The target is a lipoprotein from Desulfosarcina.

Target sequence: MRVGFLASTYGKPLYAFWILITLFVCGCATTHPDIHPVSGFGDIAWQAPLSGVKDLSLLPKGGGQWKWAVRDKDPLMVGQVPVDKIEYIFIDDAFAGVDVDFSGYKNLSLLIRDLKDAFGVPTINNSSIKMMVWKPEGTTVMLRYYSKLNSGEMKYILDNVIK

Starting minibinder: MKKKERILIKFEEMEDDLPEIVKLVKDILKKSNDEDNLKMIKIILIFFFFKFEDLVKEYYDEVDDDDDD

Here is the predicted structure of the unmutated complex.
């Protein structure tokens, strides 16, 4: 990334502080891990095998190497934001991404705030098509809103699985 | 509003977005030719394609389910 400075604005004097914060956050179960795509989405690690994830129901869509699934007991929340649907994307039977549907400008505003808090300034912010894109390490997060339908989508996808 | 009409409204919004998506791709290409930009373009286009495919499938499912579902 040519502009990795947002992730690296923490100088040497802050390294000890960040180490302490990281240890604190890792030990606190009350954070919102679903917005942070570092190791996976929710409790599903990136590249986890499809057969190893419980309570999935495959959707009759996709093809070839692509499969979509829903989770039977999904709370349908991303952090504190209620969503309408979460679809889990597997490529070659390895967990590769999510597709989240949500409704309303209130939820859009909350997701934008949470994504900016987590990842900083979006790499792409195109107001003409209401698309925002972030590139946290190894992942692309895309947020779109369809004003005519008062609905939107948020997608996470691993960069290295797209050929 | 009927499901078929809602699906057609989604197609209209995608049709309206298409020139801006093409413009966005061209703008990314102008920045650099590195692998990260190419992957970002692929991701944008792949998800646009999947959205289109989902709408086509929803439309056909609505026709097929007219009888009872």
């Amino acid at each position: 990334m040519r502009v990795g400075f947002l992730a690296s604005t923490y100088g040497k004097p802050l390294y000890a502080f960040w180490i302490l914060i990281t240890l604190f956050v890792c030990g606190c179960a009350t954070t919102h891990p679903d917005i942070h795509p570092v190791s996976g989405f929710g409790d599903i690690a990136w590249q986890a095998p499809l057969s190893g994830v419980k309570d999935l129901s495959l959707l009759p869509k996709g093809g070839g190497q692509w499969k979509w699934a829903v989770r039977d007991k999904d709370p349908l929340m991303v952090g504190q934001v209620p969503v309408d649907k979460i679809e889990y994307i597997f490529i070659d039977d390895a967990f590769a991404g999510v597709d989240v549907d949500f409704s309303g400008y209130k939820n859009l505003s909350l997701l934008i705030r949470d994504l900016k808090d987590a990842f900083g300034v979006p790499t792409i912010n195109n107001s003409s098509i209401k698309m925002m894109v972030w590139k946290p390490e190894g992942t692309t997060v895309m947020l779109r809103y369809y004003s005519k339908l008062n609905s939107g989508e948020m997608k996470y996808i691993l960069d290295n699985v797209i050929k | 509003m009927k499901k078929k009409e809602r699906i057609l409204i989604k197609f209209e919004e995608m049709e309206d977005d298409l020139p801006e998506i093409v413009k966005l791709v061209k703008d990314i290409l102008k920045k650099s030719n590195d692998e990260d930009n190419l992957k970002m373009i692929k991701i944008i286009l792949i998800f646009f394609f999947f959205k289109f495919e989902d709408l086509v499938k929803e439309y056909y499912d609505e026709v097929d389910d007219d009888d009872d579902d």

Every structure and outcome here comes from computation, not from a measurement in the lab.

The first trial is F50K, and my read is that predicted affinity hardly changes. Phe50, in the binder's second helix, rests against the target's Trp66 and Trp68, while lysine reaches only Trp66. An aromatic ring appears dispensable here, but the starting design remains the best so far.

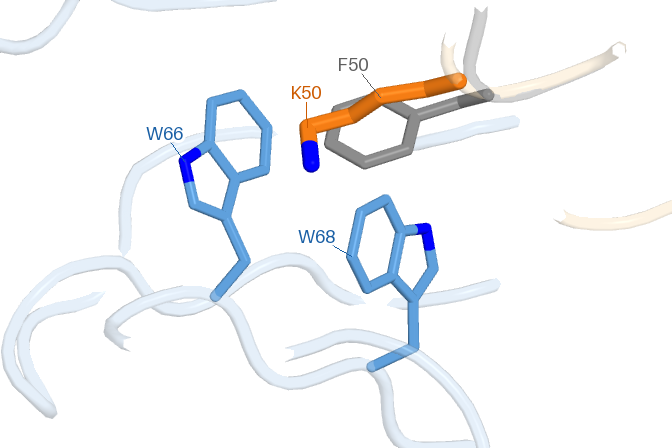
F50K beside the target's Trp66 and Trp68, with the old side chain in gray, the new one in orange and target residues in blue. These views use one predicted model apiece and draw its polar contacts as dashes; the description keeps to bonds found in a majority of the models.

The D17R substitution is predicted to reduce affinity. Asp17, in the binder's first helix, touches the target's Ile129 and forms a salt bridge with Arg144. The variant cannot be placed with confidence, so its contacts are unknown, but putting one arginine opposite another plausibly turns attraction into repulsion.

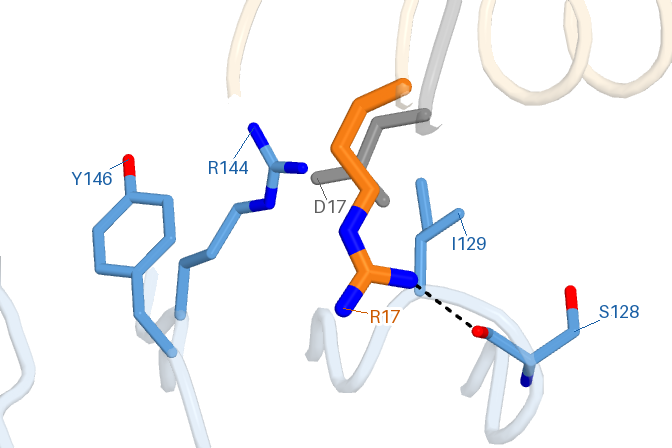
D17R with the target's Ser128, Ile129, Arg144 and Tyr146.

With E20D and M40V together, modelled binding comes out about equal to the best design so far. In the first helix, Asp20 keeps the glutamate's contacts with the target's Ser128 and Ile129. In the second, Met40 lies against the target's Thr123, Ile124 and Lys135, and the shorter valine retains only Lys135. New contacts, from binder Ile43 to target Met142 and binder Phe47 to target Trp66, may compensate. Neither mutation is kept.

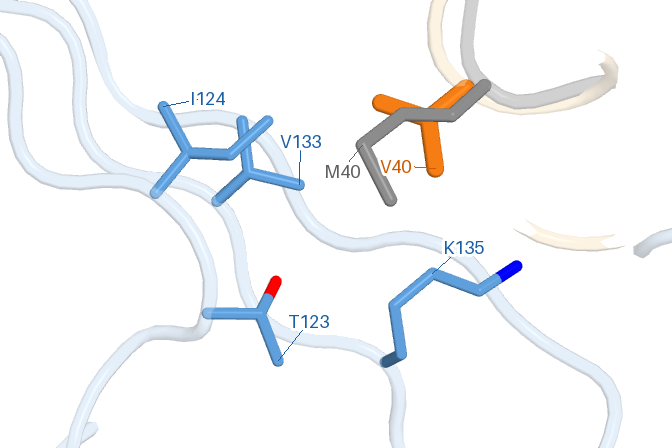
M40V with the target's Thr123, Ile124, Val133 and Lys135.

Predicted binding strength for M40R is far lower than for the best design so far. Methionine's contacts with the target's Thr123, Ile124 and Lys135 give way to an unreliable pose. A long, positively charged side chain probably suits neither the greasy Ile124 nor the positive Lys135.

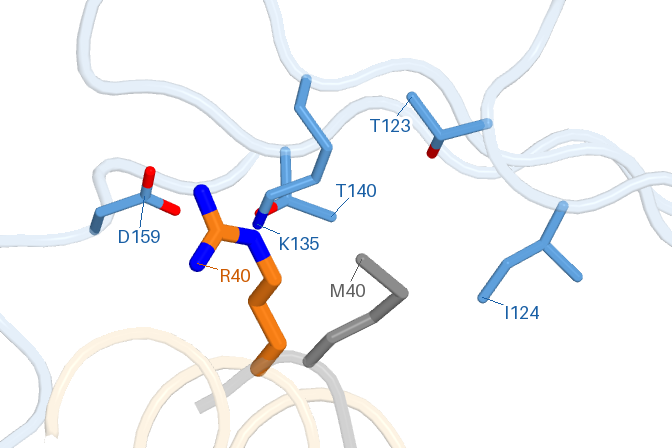
M40R with the target's Thr123, Ile124, Lys135, Thr140 and Asp159.

With I43V, the binder is expected to rank alongside the best design so far. Valine is one carbon smaller, yet from this spot on the second helix it still meets the target's Thr140 and Ile157. Either branched hydrophobic residue seems to serve, and isoleucine stays.

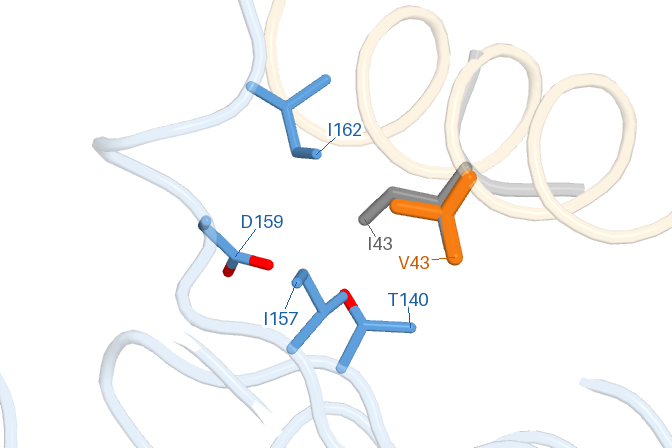
I43V with the target's Thr140, Ile157, Asp159 and Ile162.

As a result of I46K, predicted affinity is neither gained nor lost. The binder's Ile46, a turn further along, sits against the target's Trp66 and Ile162, whereas lysine only grazes Trp66. That packing apparently contributes little, and the mutation is set aside.

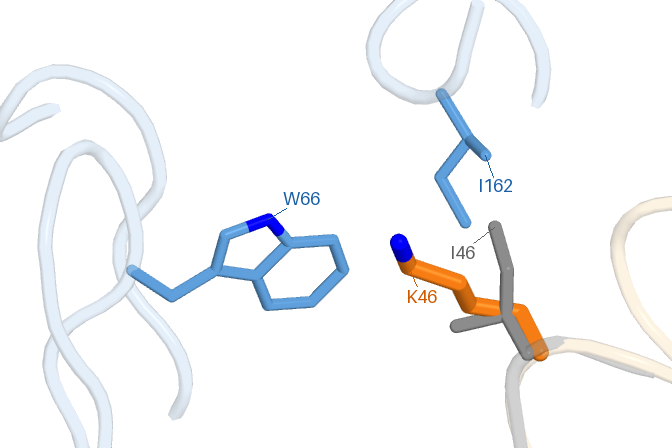
I46K near the target's Trp66 and Ile162.

My read on M40W is a loss in predicted affinity. Again there is no trustworthy pose to compare with methionine's fit against the target's Thr123, Ile124 and Lys135. Tryptophan is hydrophobic too, so its rigid bulk is the likely trouble. Together with valine and arginine, it suggests that this site prefers a modestly sized, uncharged side chain.

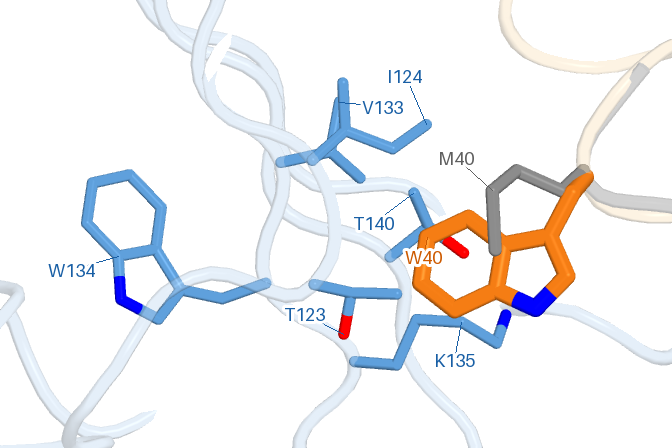
M40W, laid onto the earlier design's pose, with the target's Thr123, Ile124, Val133, Trp134, Lys135 and Thr140.

The F47Q substitution is computed to be neutral for affinity. Phe47, on the binder's second helix, covers the target's Met142, Lys155 and Ile157. Glutamine gives up Ile157 but hydrogen bonds to the target's Glu153, and the binder's Glu20 picks up a hydrogen bond to the target's Asn126. Polar gains may balance the lost packing, and Phe47 stays.

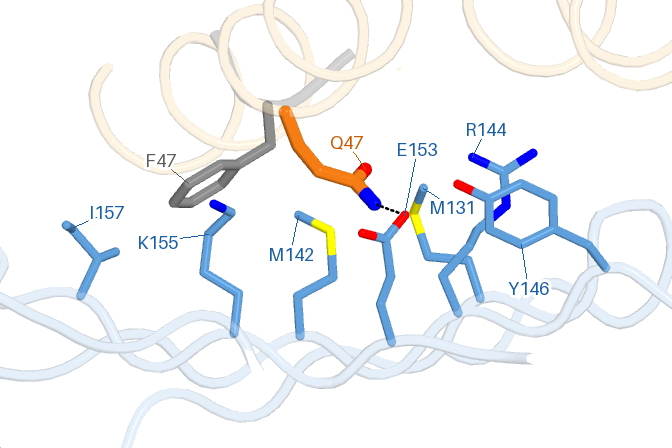
F47Q with the target's Met131, Met142, Arg144, Tyr146, Glu153, Lys155 and Ile157.

With L24Q, predicted binding comes out stronger than for the best design so far. Leucine, in the first helix, lies against the target's Ile124 and Met131. Glutamine keeps both contacts and adds a hydrogen bond to the target's Asn126, which seems a good match for a spot where greasy and polar surfaces meet. The binder's Glu13 also gains a hydrogen bond to the backbone of target Lys148, and its Lys51 nestles against target Glu153. L24Q is carried forward.

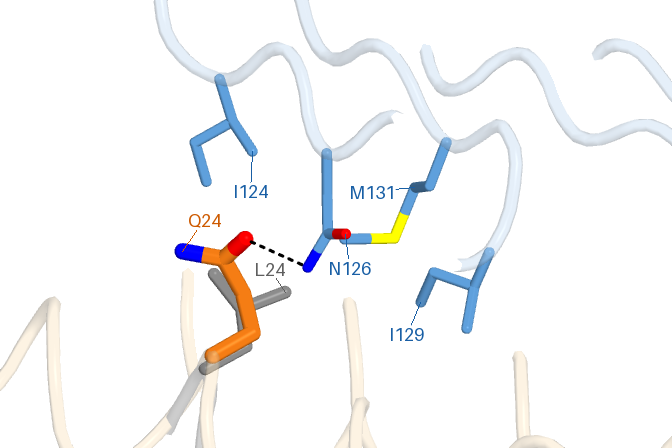
L24Q with the target's Ile124, Asn126, Ile129 and Met131.

Modelled binding strength for the E13Q and Q24E pair seems level with the best design so far. Glu13, in the first helix, touches the target's Tyr146 and Lys148 and hydrogen bonds to the backbone of Ser147 and Lys148. Glutamine keeps only Tyr146. The binder's Glu24 holds on to the target's Asn126 and Met131 but lets go of Ile124. The contacts don't explain why these losses cost so little, and the pair is not adopted.

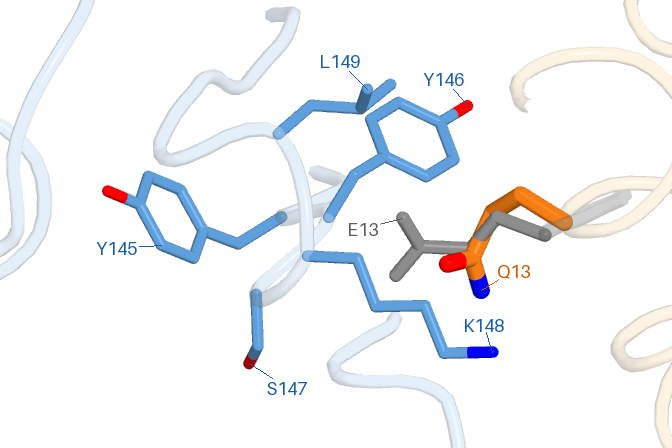
E13Q beside the target's stretch from Tyr145 to Leu149.

With K10Q and F50K, the binder is predicted to rank above the best design so far. Lys10, in the first helix, touches only the target's Leu149, while glutamine reaches Tyr146 as well. This time the binder's Lys50 contacts both target tryptophans, as phenylalanine does. Binder Glu13 adds another hydrogen bond to target Ser147, binder Phe47 reaches target Ile89, and binder Asp54 is no longer close to the like-charged target Glu87.

F50K alone was neutral in an earlier background, which hints at a role for K10Q, but that mutation is never tested by itself. Both go forward.

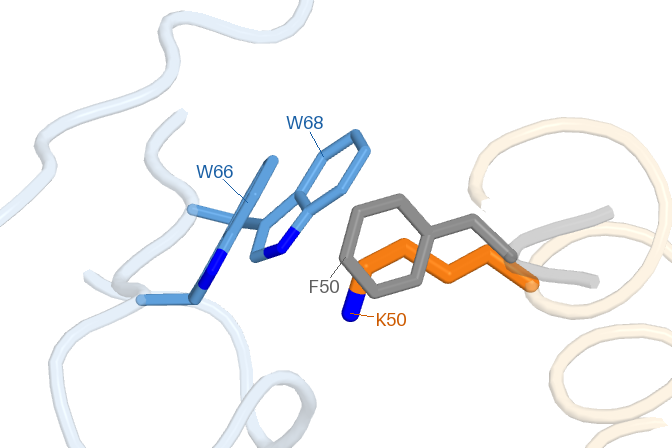
F50K with the target's Trp66 and Trp68.

As a result of F47V and K50V, predicted affinity is lost. At binder position 47, valine keeps the target's Met142 and Lys155 but drops Ile89 and Ile157. At 50, it keeps Trp68 but drops Trp66. The binder's Ile21 and Ile43 also lose contacts, although its Ile44 gains one. Two short side chains may leave this face underfilled, but their separate effects are unknown.

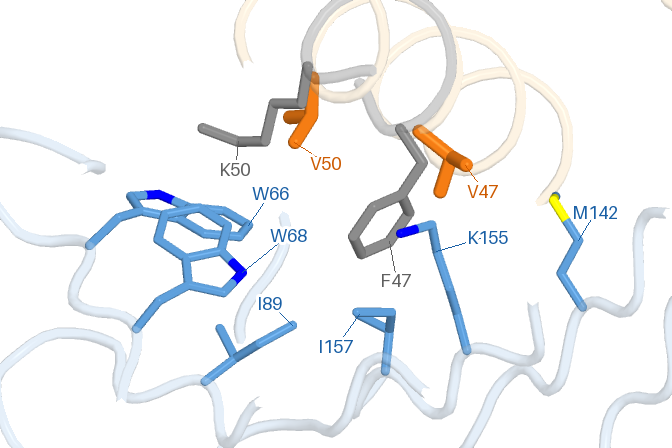
F47V and K50V with the target's Trp66, Trp68, Ile89, Met142, Lys155 and Ile157.

My read on E13Q alone is that predicted affinity falls. The binder loses this residue's hydrogen bonds to the target's Ser147 and Lys148 and its packing against Lys148, leaving only Tyr146. Its Gln10, Glu20 and Lys42 shed contacts too. A carboxylate offers two acceptor oxygens to glutamine's one, which may matter here. The earlier neutral result included Q24E and preceded K10Q and F50K, so the cost may depend on context.

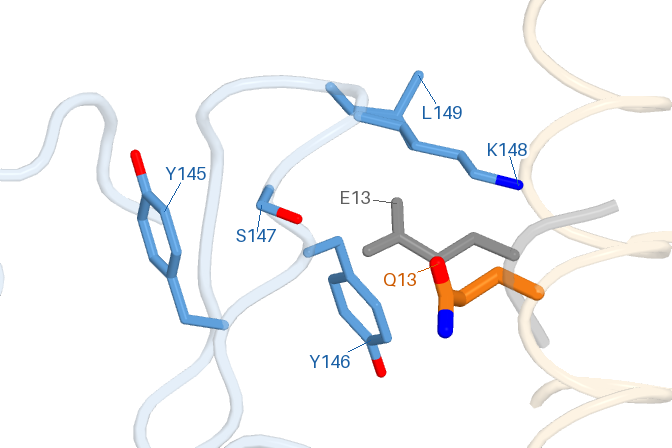
E13Q with the target's Tyr145, Tyr146, Ser147, Lys148 and Leu149.

The K39E substitution is predicted to enhance affinity. Lys39, in the second helix, touches the target's Asp159 and hydrogen bonds to Asn160. Glutamate bonds to the Asn160 backbone instead, and puts a negative charge next to Asp159, which would normally be unwelcome.

Its neighbors shift too. Binder Asp36 meets target Lys135, though it also nears Asp159. Binder Lys42 moves its backbone hydrogen bond from target Lys163 to Ile162, while binder Ile43 leaves Ile162. This resettling may be the benefit, but the contacts give no clear explanation. K39E joins the best design so far.

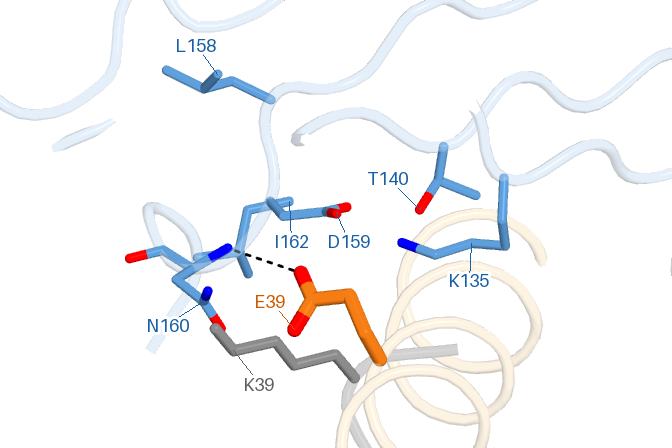
K39E with the target's Lys135, Thr140, Leu158, Asp159, Asn160 and Ile162.

With I9E, modelled binding comes out weaker than for the best design so far. Ile9, in the first helix, leans on the target's Leu149, which glutamate scarcely reaches. Binder Gln10 also slips off target Tyr146, although binder Ile46 regains target Ile162. A charged side chain is probably a poor partner for the leucine.

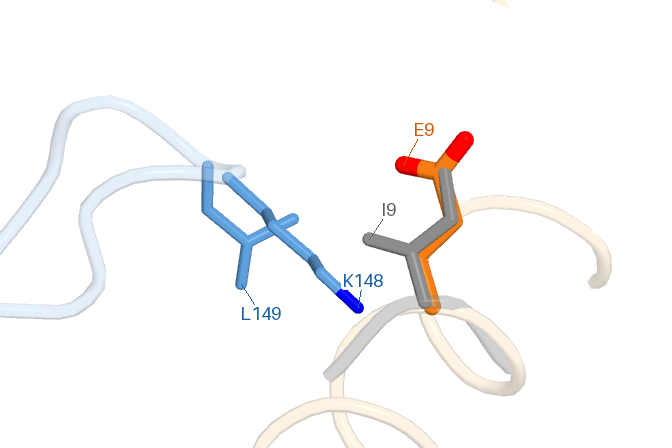
I9E near the target's Lys148 and Leu149.

Predicted binding strength for I9E combined with K51D is lower than for the best design so far. The binder's Glu9 trades the target's Leu149 for Lys148, and the binder's Glu12 loses its salt bridge to that lysine. In the second helix, Lys51 packs against the target's Tyr146 and pairs with Glu153. Aspartate finds a hydrogen bond to Tyr146 and a salt bridge to Lys155, but faces Glu153 with a like charge. I9E is already unfavorable alone, so this trial cannot show what K51D contributes.

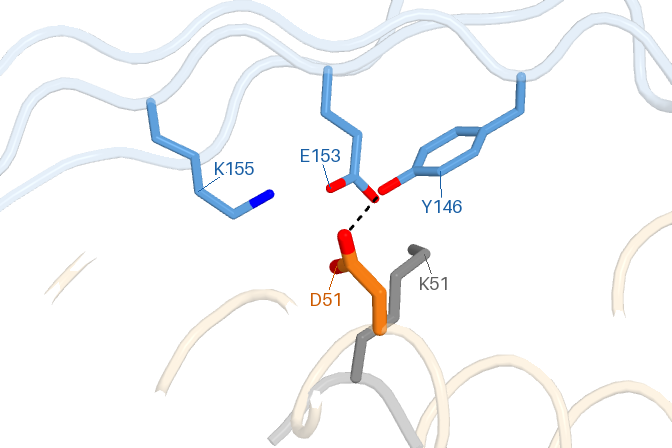
K51D with the target's Tyr146, Glu153 and Lys155.

With F48Y, the binder is expected to rank level with the best design so far. Both rings, on the second helix, only brush the target's Arg144, so the added hydroxyl seems to have little to do. Phe48 stays.

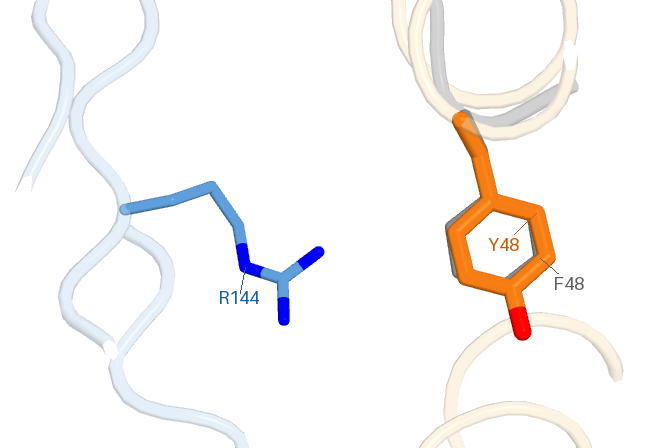
F48Y near the target's Arg144.

As a result of E13Q and K51D together, computed affinity drops. The binder's Gln13 again keeps only the target's Tyr146, without the hydrogen bonds to Ser147 and Lys148. Its Asp51 exchanges lysine's salt bridge for a place near two target acids, Asp99 and Glu153. Either change could account for the loss.

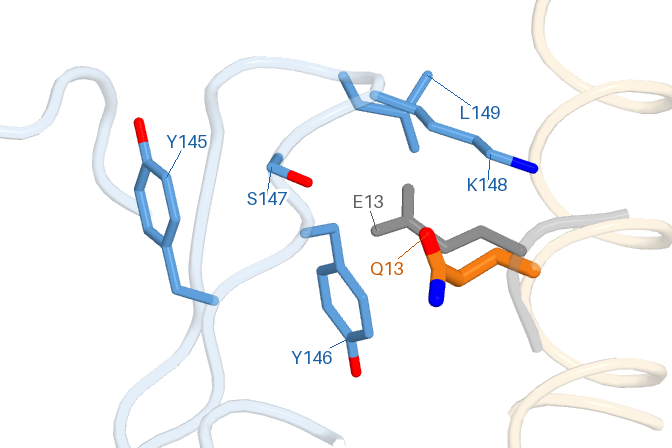
E13Q next to the target's residues Tyr145 through Leu149.

My read on K51D alone is a loss in predicted affinity. The binder's Asp51 pairs with the target's Lys155, but it gives up lysine's packing on Tyr146 and salt bridge to Glu153, and sits close to both Asp99 and Glu153. One favorable charge pair apparently cannot offset two unfavorable ones, which fits the losses in both combinations containing K51D.

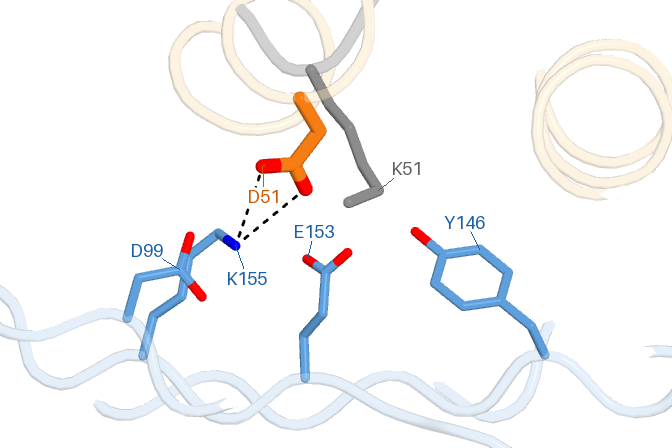
K51D with the target's Asp99, Tyr146, Glu153 and Lys155.

The best design overall carries K10Q, L24Q, K39E and F50K. It is predicted to bind far better than the starting design, and its interface is modelled with confidence.

Final sequence: MKKKERILIQFEEMEDDLPEIVKQVKDILKKSNDEDNLEMIKIILIFFFKKFEDLVKEYYDEVDDDDDD

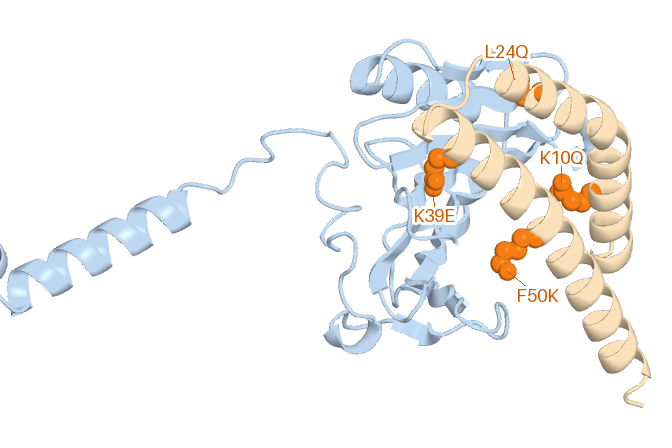
The final complex, with the target in pale blue, the binder in pale orange and the side chains that differ from the start as orange spheres.

On the binder's first helix, the predictions favor a hydrophobic residue at 9 against the target's Leu149, glutamate at 13 to hydrogen bond with Ser147 and Lys148, and an acid at 17 opposite Arg144. Glutamine at 24 combines packing on Ile124 and Met131 with a hydrogen bond to Asn126. Glutamine at 10 reaches Tyr146, though its support comes only from its pairing with F50K.

On the second helix, they favor a modest hydrophobic side chain at 40 against the target's Thr123, Ile124 and Lys135, and lysine at 51 facing Glu153. Isoleucine or valine at 43 covers Thr140 and Ile157. Longer side chains seem to suit 47 and 50, which reach toward Ile157 and the two tryptophans, but neither has to be aromatic. Glutamate is preferred to lysine at 39 for less obvious reasons, while 46 and 48 tolerate the changes tried.

The predictions argue against arginine at 17, arginine or tryptophan at 40, glutamate at 9, aspartate at 51, replacing Glu13 with glutamine on its own, and shrinking 47 and 50 to valine together.